Nanobody edits against bacterial holo-[acyl-carrier-protein] synthase

Target, holo-[acyl-carrier-protein] synthase: MIHLSIETKKLKDIGKIQKEINDFFTKREQTENQITLAGKLAAKDAFLKGIGIEQPTDFYKKVEIDKMPSGRPFIRILDSNLSQQLSEYKISISISHTKEEAAAICIRYK

Starting nanobody: DVQLVESGGGLVQPGGSLRLSCAASESIGSIDYSAWYRQGPGEQRELVAVILSSGMKIYADSVKGRFTISRDNAKNMVYLLMSNLRPEDTAVYYCNRQKNGPWGQGTQVTVSS

Computed backbone of the complex, before any changes:
């Protein structure tokens, strides 16, 4: 089965997120600029809501958005229980930006 | 918002081939995916194939090896080449390139002997 989730974040709203950056991002992620953080948050939302986590607040720091040497984004699952539950799936992330918003796609498949 | 129009459907015998087309109403310079869905009689709409802006292609297991998704960015076109068609591929096929956009009318594919 192939599952697709899409989420967006407006850049004007990311200022509030930066004030609470420790709630949404790991320490490694916190050095990024606003447009990058918006893209990562959109990607985390797409992933977490796509696996059925309706209230993702407690899960944002259980995952990181990182980059392959090629520059392609991928999701790193830091929680061992979540990683085990998803071990049979492959997960692909795509992130794009405009001047006003970031969008992310999460595809989960076997 | 981009408007999408599906075409290329028809009646075909088992083992036959069709190419579906998806035209965009305006140029899309930075879309990050294109997808084909289908809905069979009495069934829910299901995802069939995705192509990401990177060129990565992902297929449902039921169509792997038989269907090919592709795109022509210069023409704002997305295609689904369907080969070795089976009766269970009978459905209305829809393309999607935009979150939360309305579904179009789709294009009917009927595989029948």
């Amino acid at each position: 089965m192939i599952h697709l989730s899409i989420e967006t974040k407006k850049l004007k709203d990311i200022g509030k997120i930066q004030k609470e950056i420790n709630d949404f991002f790991t320490k490694r992620e916190q050095t990024e600029n606003q447009i990058t953080l918006a893209g990562k948050l959109a990607a985390k939302d797409a992933f977490l809501k796509g696996i059925g986590i309706e209230q993702p607040t407690d899960f944002y720091k259980k995952v990181e958005i990182d980059k392959m040497p090629s520059g392609r984004p991928f999701i790193r699952i830091l929680d061992s229980n979540l990683s085990q539950q998803l071990s049979e799936y492959k997960i692909s992330i795509s992130i794009s930006h405009t001047k006003e918003e970031a969008a992310a796609i999460c595809i989960r498949y076997k | 918002d981009v408007q999408l129009v599906e075409s290329g459907g028809g009646l075909v015998q088992p083992g036959g081939s069709l190419r579906l087309s998806c035209a965009a109403s305006e140029s899309i310079g930075s879309i990050d995916y294109s997808a084909w869905y289908r809905q069979g009689p009495g069934e829910q709409r299901e995802l069939v194939a995705v192509i990401l802006s990177s060129g990565m292609k992902i297929y449902a297991d039921s169509v792997k090896g038989r269907f090919t998704i592709s795109r022509d960015n210069a023409k704002n076109m997305v295609y689904l080449l369907m080969s070795n068609l089976r009766p269970e591929d009978t459905a209305v096929y829809y393309c999607n390139r935009q979150k939360n956009g309305p579904w179009g009318q789709g294009t009917q594919v009927t595989v029948s002997s």

Numbering runs sequentially along each chain, without an antibody scheme. Every structure and binding outcome here is computed; none is measured.

The site is a largely hydrophobic face of the target's β-strands. From the binder's CDR1, Y33 rests on target L4, I6 and I105. In CDR2, V50, L52, M56 and I58 together cover target I2, L4, S92, I107 and Y109, while framework L47 also meets I2. From CDR3, K99 lies against target I6, hydrogen-bonds to its backbone and forms a salt bridge with E7.

Each variant is made from, and compared with, the working design, meaning the best so far. Edits are always on the binder, and the residues they contact are the target's.

Variant 1. S53K/S54F enlarges neighbouring CDR2 serines, of which S53 grazes target S94 and S54 makes no lasting contact. The variant is predicted to bind worse. It has no reliable placement on the target, so the contacts cannot say whether the charge, the ring or their combination is responsible.

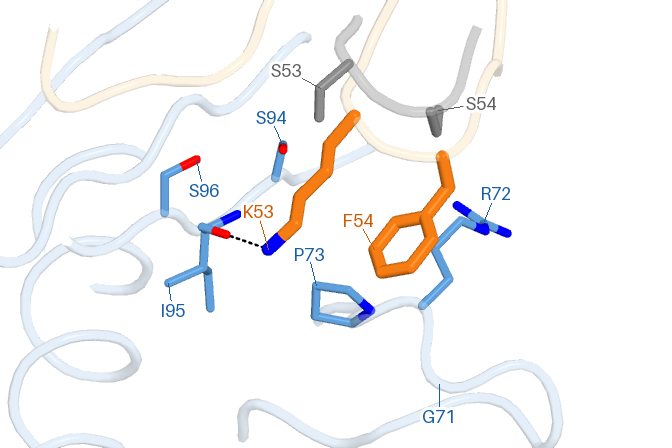
S53K/S54F beside target G71–P73 and S94–S96, with old side chains gray, new ones orange and target residues blue. In every panel, a dashed line is a polar contact in that particular model; the text counts only contacts that most of the models share.

Variant 2. V50L/L52T alters the CDR2 residues that share target I107, with V50 also reaching L4. Predicted binding is reduced, and the binder's position becomes uncertain. Leucine may crowd position 50, or the shorter, more polar threonine may cover I107 poorly.

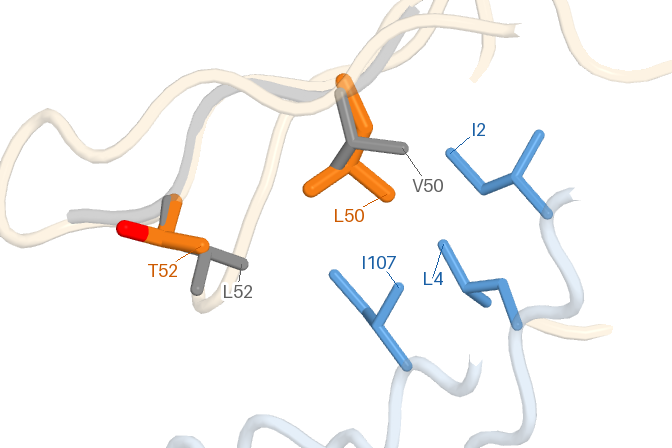
V50L/L52T, overlaid on the earlier pose, with target I2, L4 and I107.

Variant 3. Y33Q/V50E/Y59T replaces Y33, which covers target L4, I6 and I105; V50, which meets L4 and I107; and CDR2's Y59, which just brushes I2. The set is predicted to be harmful. No dependable complex emerges, plausibly because an amide and a carboxylate would give up water to face aliphatic side chains that offer no hydrogen bonds.

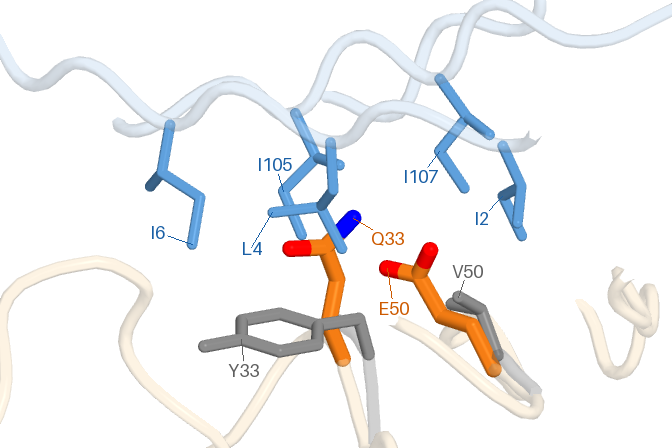
Y33Q/V50E, overlaid on the earlier pose, with target I2, L4, I6, I105 and I107.

Variant 4. D32K/M56I reverses the charge of a CDR1 residue with no regular partner and branches the side chain that lies against target S92. This pair is predicted to bind worse. Its docking is too uncertain to interpret, and neither edit can be blamed alone.

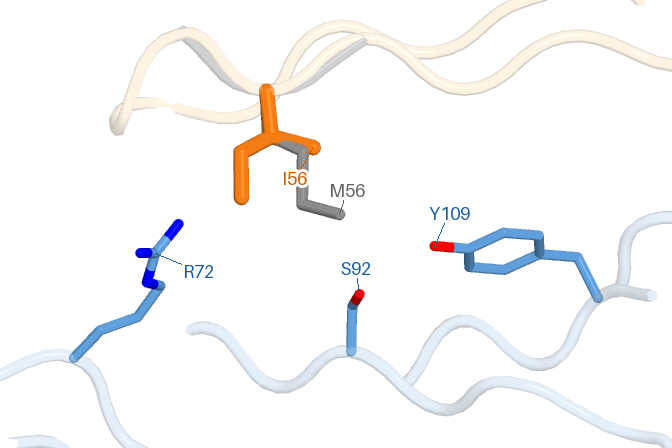
M56I, overlaid on the earlier pose, with target R72, S92 and Y109.

Variant 5. Y33H/I58V shrinks both the ring on target L4, I6 and I105 and the side chain on I2, I107 and Y109. Predicted binding is reduced, with no trustworthy pose. Histidine is more polar than tyrosine and may suit the hydrophobic patch less well, though the pair leaves that unresolved.

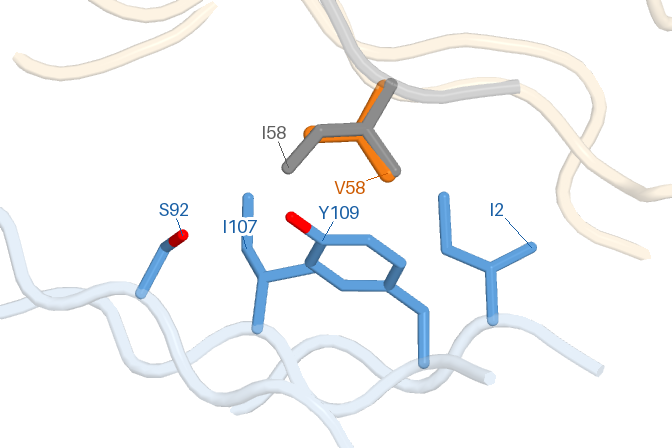
I58V, overlaid on the earlier pose, with target I2, S92, I107 and Y109.

Variant 6. D32Y/K99D puts a ring at the unengaged position 32 and an acid in place of the lysine that meets target I6 and E7. The combination is predicted to be harmful. The binder finds no convincing position; repulsion between the new aspartate and target E7 is one possible cause.

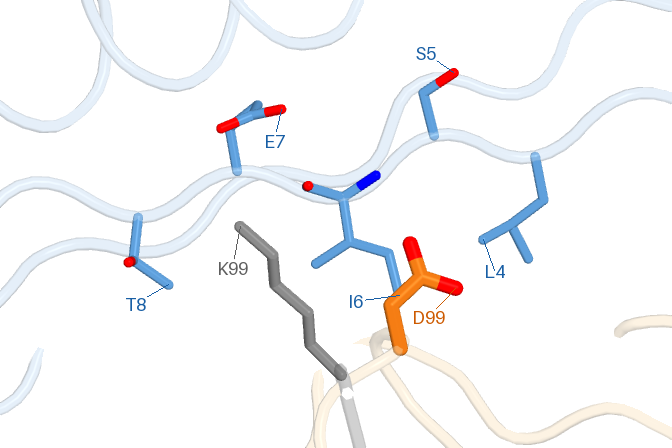
K99D, overlaid on the earlier pose, with target L4 through T8.

Variant 7. S30P/L52M/Y59T changes L52, which rests on target I107, along with CDR1's S30 and CDR2's Y59, which only skim S96 and I2 respectively. The variant is predicted to bind worse and cannot be placed reliably. Proline could distort CDR1, or methionine could fit less snugly than leucine. The working design is still the starting sequence.

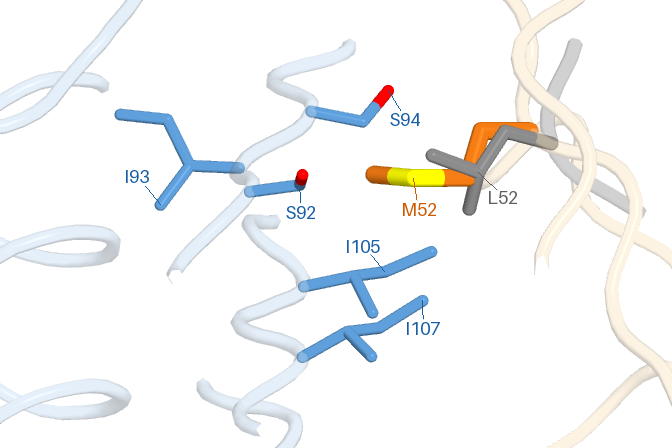
L52M with target S92–S94, I105 and I107.

Variant 8. D32M/S54F/M56I puts hydrophobic side chains at positions 32 and 54, neither of which has a lasting contact, and replaces the methionine on target S92. Predicted binding is improved, and all three edits enter the working design. M32 lies against target S94, A103, A104 and I105 and makes a backbone hydrogen bond with S94. F54 covers G71, R72 and P73, and I56 reaches R72 as well as S92. Elsewhere, binder L52 gains target S92, and binder S53 and D61 hydrogen-bond to target S94 and the M1 backbone respectively. Binder Y33 and V50 lose target L4, and the K99 salt bridge goes. The newly buried surface probably outweighs those losses. S54F and M56I each appeared in an unfavorable pair earlier, so accompanying edits matter.

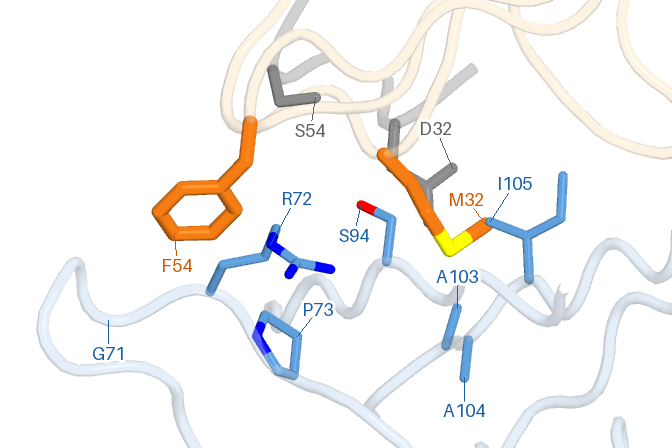
D32M/S54F with target G71–P73, S94 and A103–I105.

Variant 9. M32N/K99Y exchanges the methionine on target S94 and A103–I105, and the lysine on I6. Predicted binding is greatly reduced, leaving no credible pose. Asparagine is probably too short and polar to stand in for methionine, and tyrosine may not reproduce the lysine's hydrogen bond.

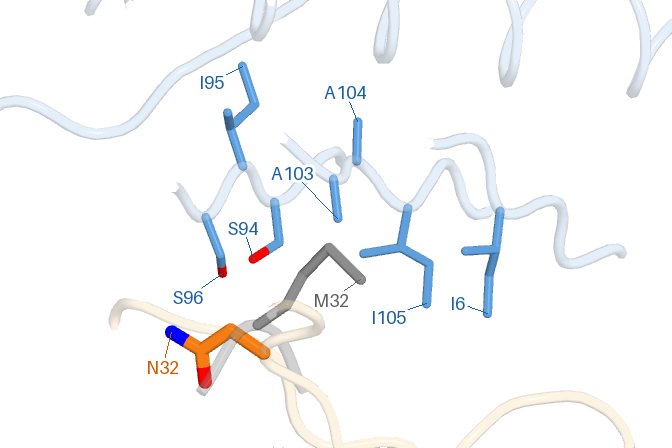
M32N with target I6, S94–S96 and A103–I105.

Variant 10. Y33E/F54Y acts on the rings that cover target I6 and I105 and target G71–P73 respectively. The variant is predicted to bind much worse. Its placement is unresolved. A charge against isoleucines looks the likelier problem, but the added hydroxyl at 54 is not tested separately.

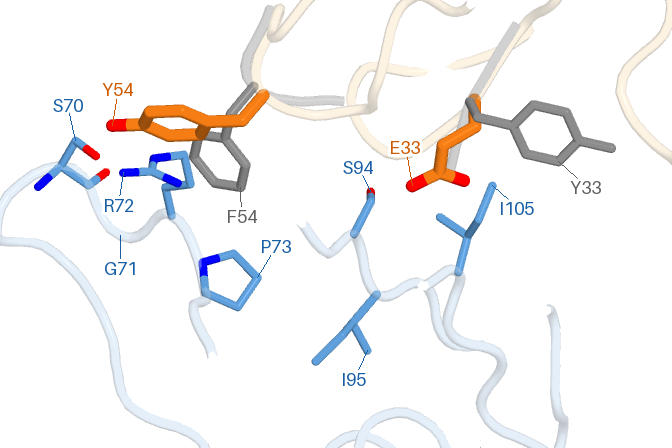
Y33E/F54Y, overlaid on the earlier pose, with target S70–P73, S94, I95 and I105.

Variant 11. S30A/L52F/I56T edits S30, lightly touching target S96 and H97; L52, on S92, S94 and I107; and I56, on R72 and S92. Together these are predicted to be very harmful, and no clear binding arrangement remains. Phenylalanine may overfill the leucine's space, while threonine offers less nonpolar surface at 56.

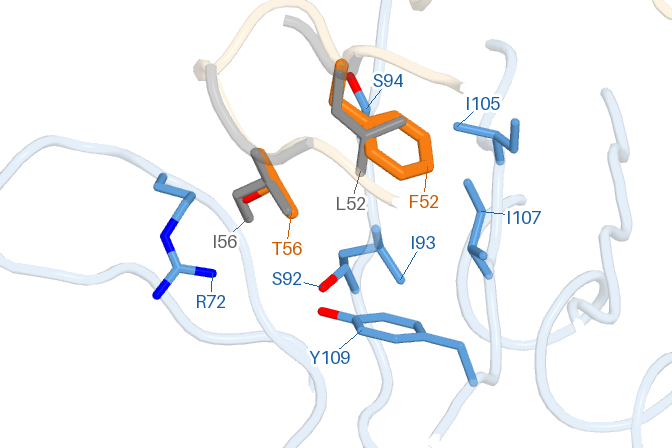
L52F/I56T, overlaid on the earlier pose, with target R72, S92–S94, I105, I107 and Y109.

Variant 12. L52M/I56F keeps both positions hydrophobic but reshapes the side chains that share target S92 and extend to S94, I107 and R72. It is predicted to bind worse. With the pose in doubt the cause is open, though both L52M variants fare poorly, suggesting that shape matters here as well as hydrophobicity.

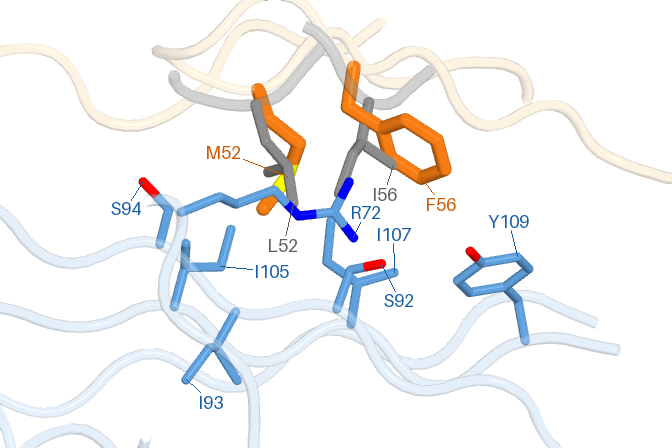
L52M/I56F with target R72, S92–S94, I105, I107 and Y109.

Variant 13. I58V/Y59H trims the isoleucine on target I2, I107 and Y109 and swaps the ring that brushes I2. The pair is predicted to be helpful and joins the working design. V58 keeps the same partners and H59 still only grazes I2, so their contacts do not explain the gain. In this design binder M32 also reaches target I95, and L52 reaches I93 and I105, perhaps reflecting a small shift in seating. I58V fared differently alongside Y33H in variant 5, and neither edit earns sole credit.

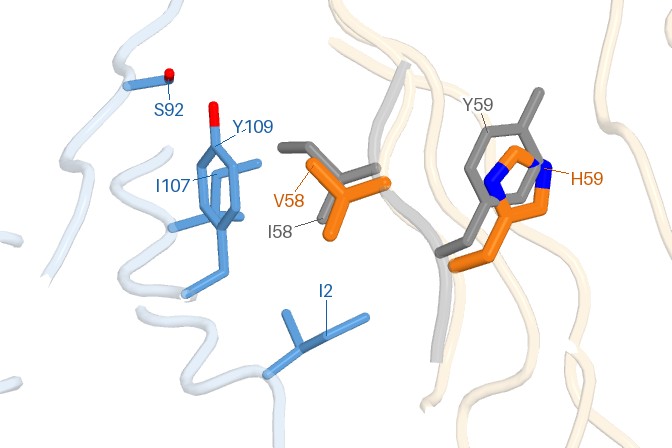
I58V/Y59H with target I2, S92, I107 and Y109.

Variant 14. Y33F/F54I removes the hydroxyl from the ring on target I6 and I105 and replaces the ring on G71–P73. Predicted binding is sharply reduced. F33 retains both partners, but I54 holds only R72. Binder M32 trades its side-chain contact with target S94 for S96, and S30 gains a hydrogen bond to S96, while L52 loses I93 and D61 loses its bond to M1. Isoleucine probably cannot span the surface that a flat ring covers, although the missing hydroxyl may contribute.

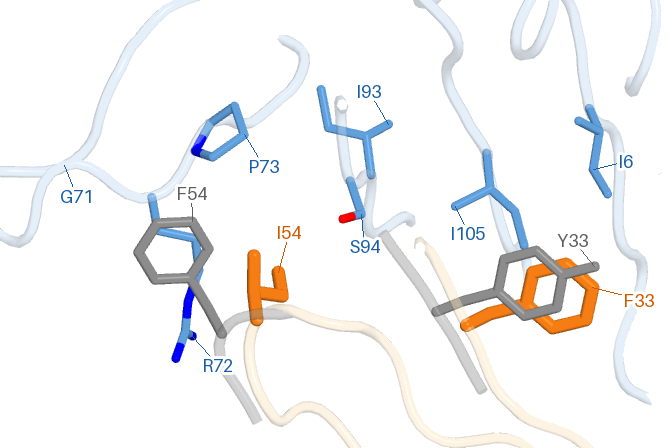
Y33F/F54I with target I6, G71–P73, I93, S94 and I105.

Variant 15. M32F/F54L puts a ring in place of the methionine on target S94, I95 and A103–I105, and takes away the ring on G71–P73. The variant is predicted to bind far worse, without a dependable pose. A rigid ring may not follow methionine's path between the strands, and leucine may cover too little at 54.

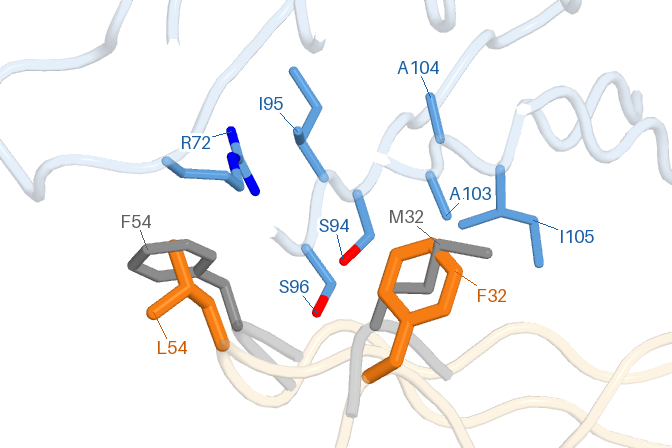
M32F/F54L with target R72, S94–S96 and A103–I105.

Variant 16. M32D/V58I/K99I restores the starting residues at 32, now on target S94, I95 and A103–I105, and at 58, on I2, I107 and Y109. It also replaces the lysine on I6. The set is predicted to be strongly harmful, and the docking becomes uncertain. Aspartate likely forfeits methionine's nonpolar contacts, and isoleucine at 99 has no side-chain hydrogen-bond donor.

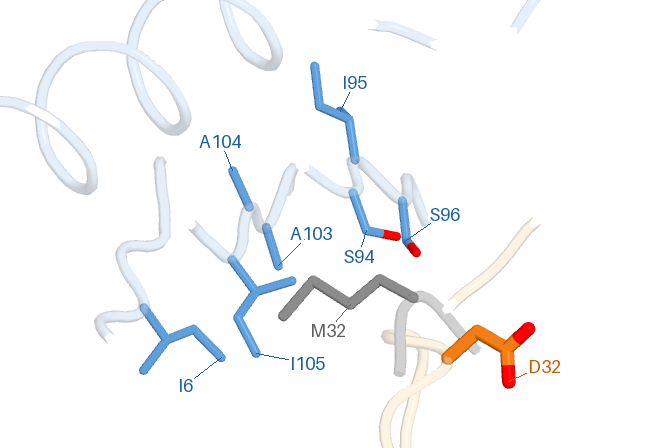
M32D with target I6, S94–S96 and A103–I105.

Variant 17. S30P/L52K changes the serine skimming target S96 and the leucine nestled against S92–S94, I105 and I107. Predicted binding is reduced by a wide margin. No convincing complex forms in the model. Burying a charge in the middle of the interface would be costly, though proline, also present in variant 7, may share the blame.

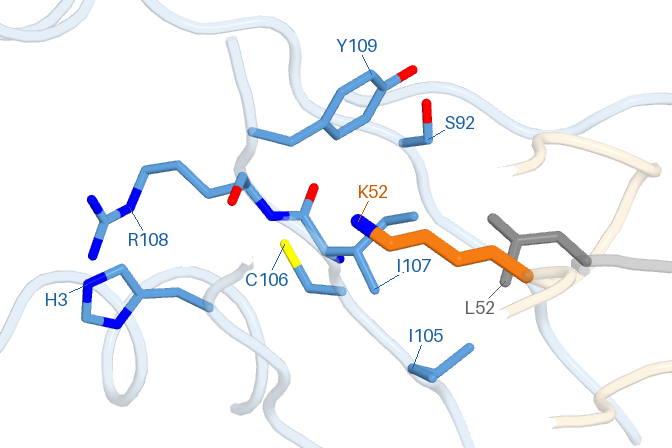
L52K, overlaid on the earlier pose, with target H3, S92 and I105–Y109.

Variant 18. S53K/K57A replaces the serine hydrogen-bonded to target S94 and a CDR2 lysine with no lasting contact. This variant is predicted to bind better, and both edits are kept. K53 hydrogen-bonds to the backbone of target I95, while A57 remains unengaged. Lysine's reach may help, but the edits are not separated. K53 with F54 was unfavorable in variant 1, so any benefit seems to depend on the other changes now present.

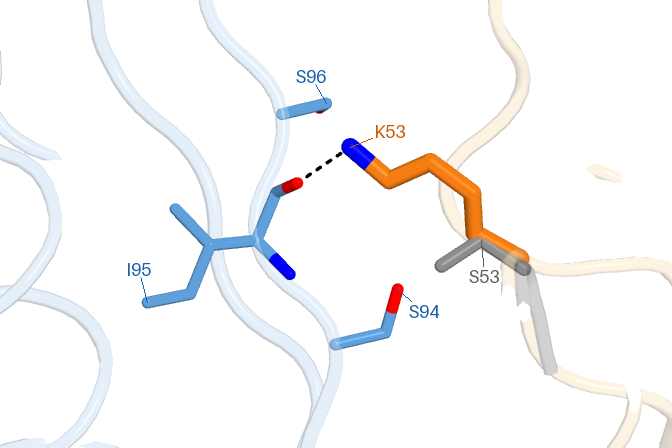
S53K with target S94–S96.

The best design overall is variant 18, carrying D32M/S53K/S54F/M56I/K57A/I58V/Y59H. It is predicted to bind far better than the start, with moderate confidence in the modelled interface.

Final nanobody: DVQLVESGGGLVQPGGSLRLSCAASESIGSIMYSAWYRQGPGEQRELVAVILKFGIAVHADSVKGRFTISRDNAKNMVYLLMSNLRPEDTAVYYCNRQKNGPWGQGTQVTVSS

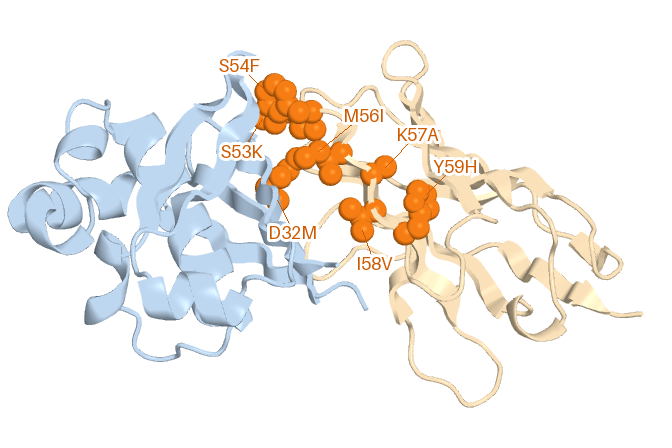
The final complex, with the target pale blue, the binder pale orange and side chains that differ from the start as orange spheres.

The predictions favor well-fitted hydrophobic cover across the target's strands. At binder position 32 they favor flexible methionine, reaching target S94, I95 and A103–I105. At 52 they favor leucine over S92–S94, I105 and I107, and at 54 phenylalanine across G71–P73, with I56 alongside on R72 and S92. Binder Y33 covers target I6 and I105, and the aliphatic L47, V50 and V58 together cover I2, I107 and Y109.

The favored polar contacts go largely to the target's backbone: binder K53 to I95, K99 to I6 and D61 to M1. The salt bridge to target E7 and the contacts with L4 appear dispensable.

The predictions argue against charged or small polar residues at binder positions 32, 33, 50 and 52, rings at 32, 52 or 56, aliphatic replacements for F54, proline at 30 and removal of K99. Every variant combines edits, so these preferences are inferences, and an edit from an unfavorable combination can still belong in a better design.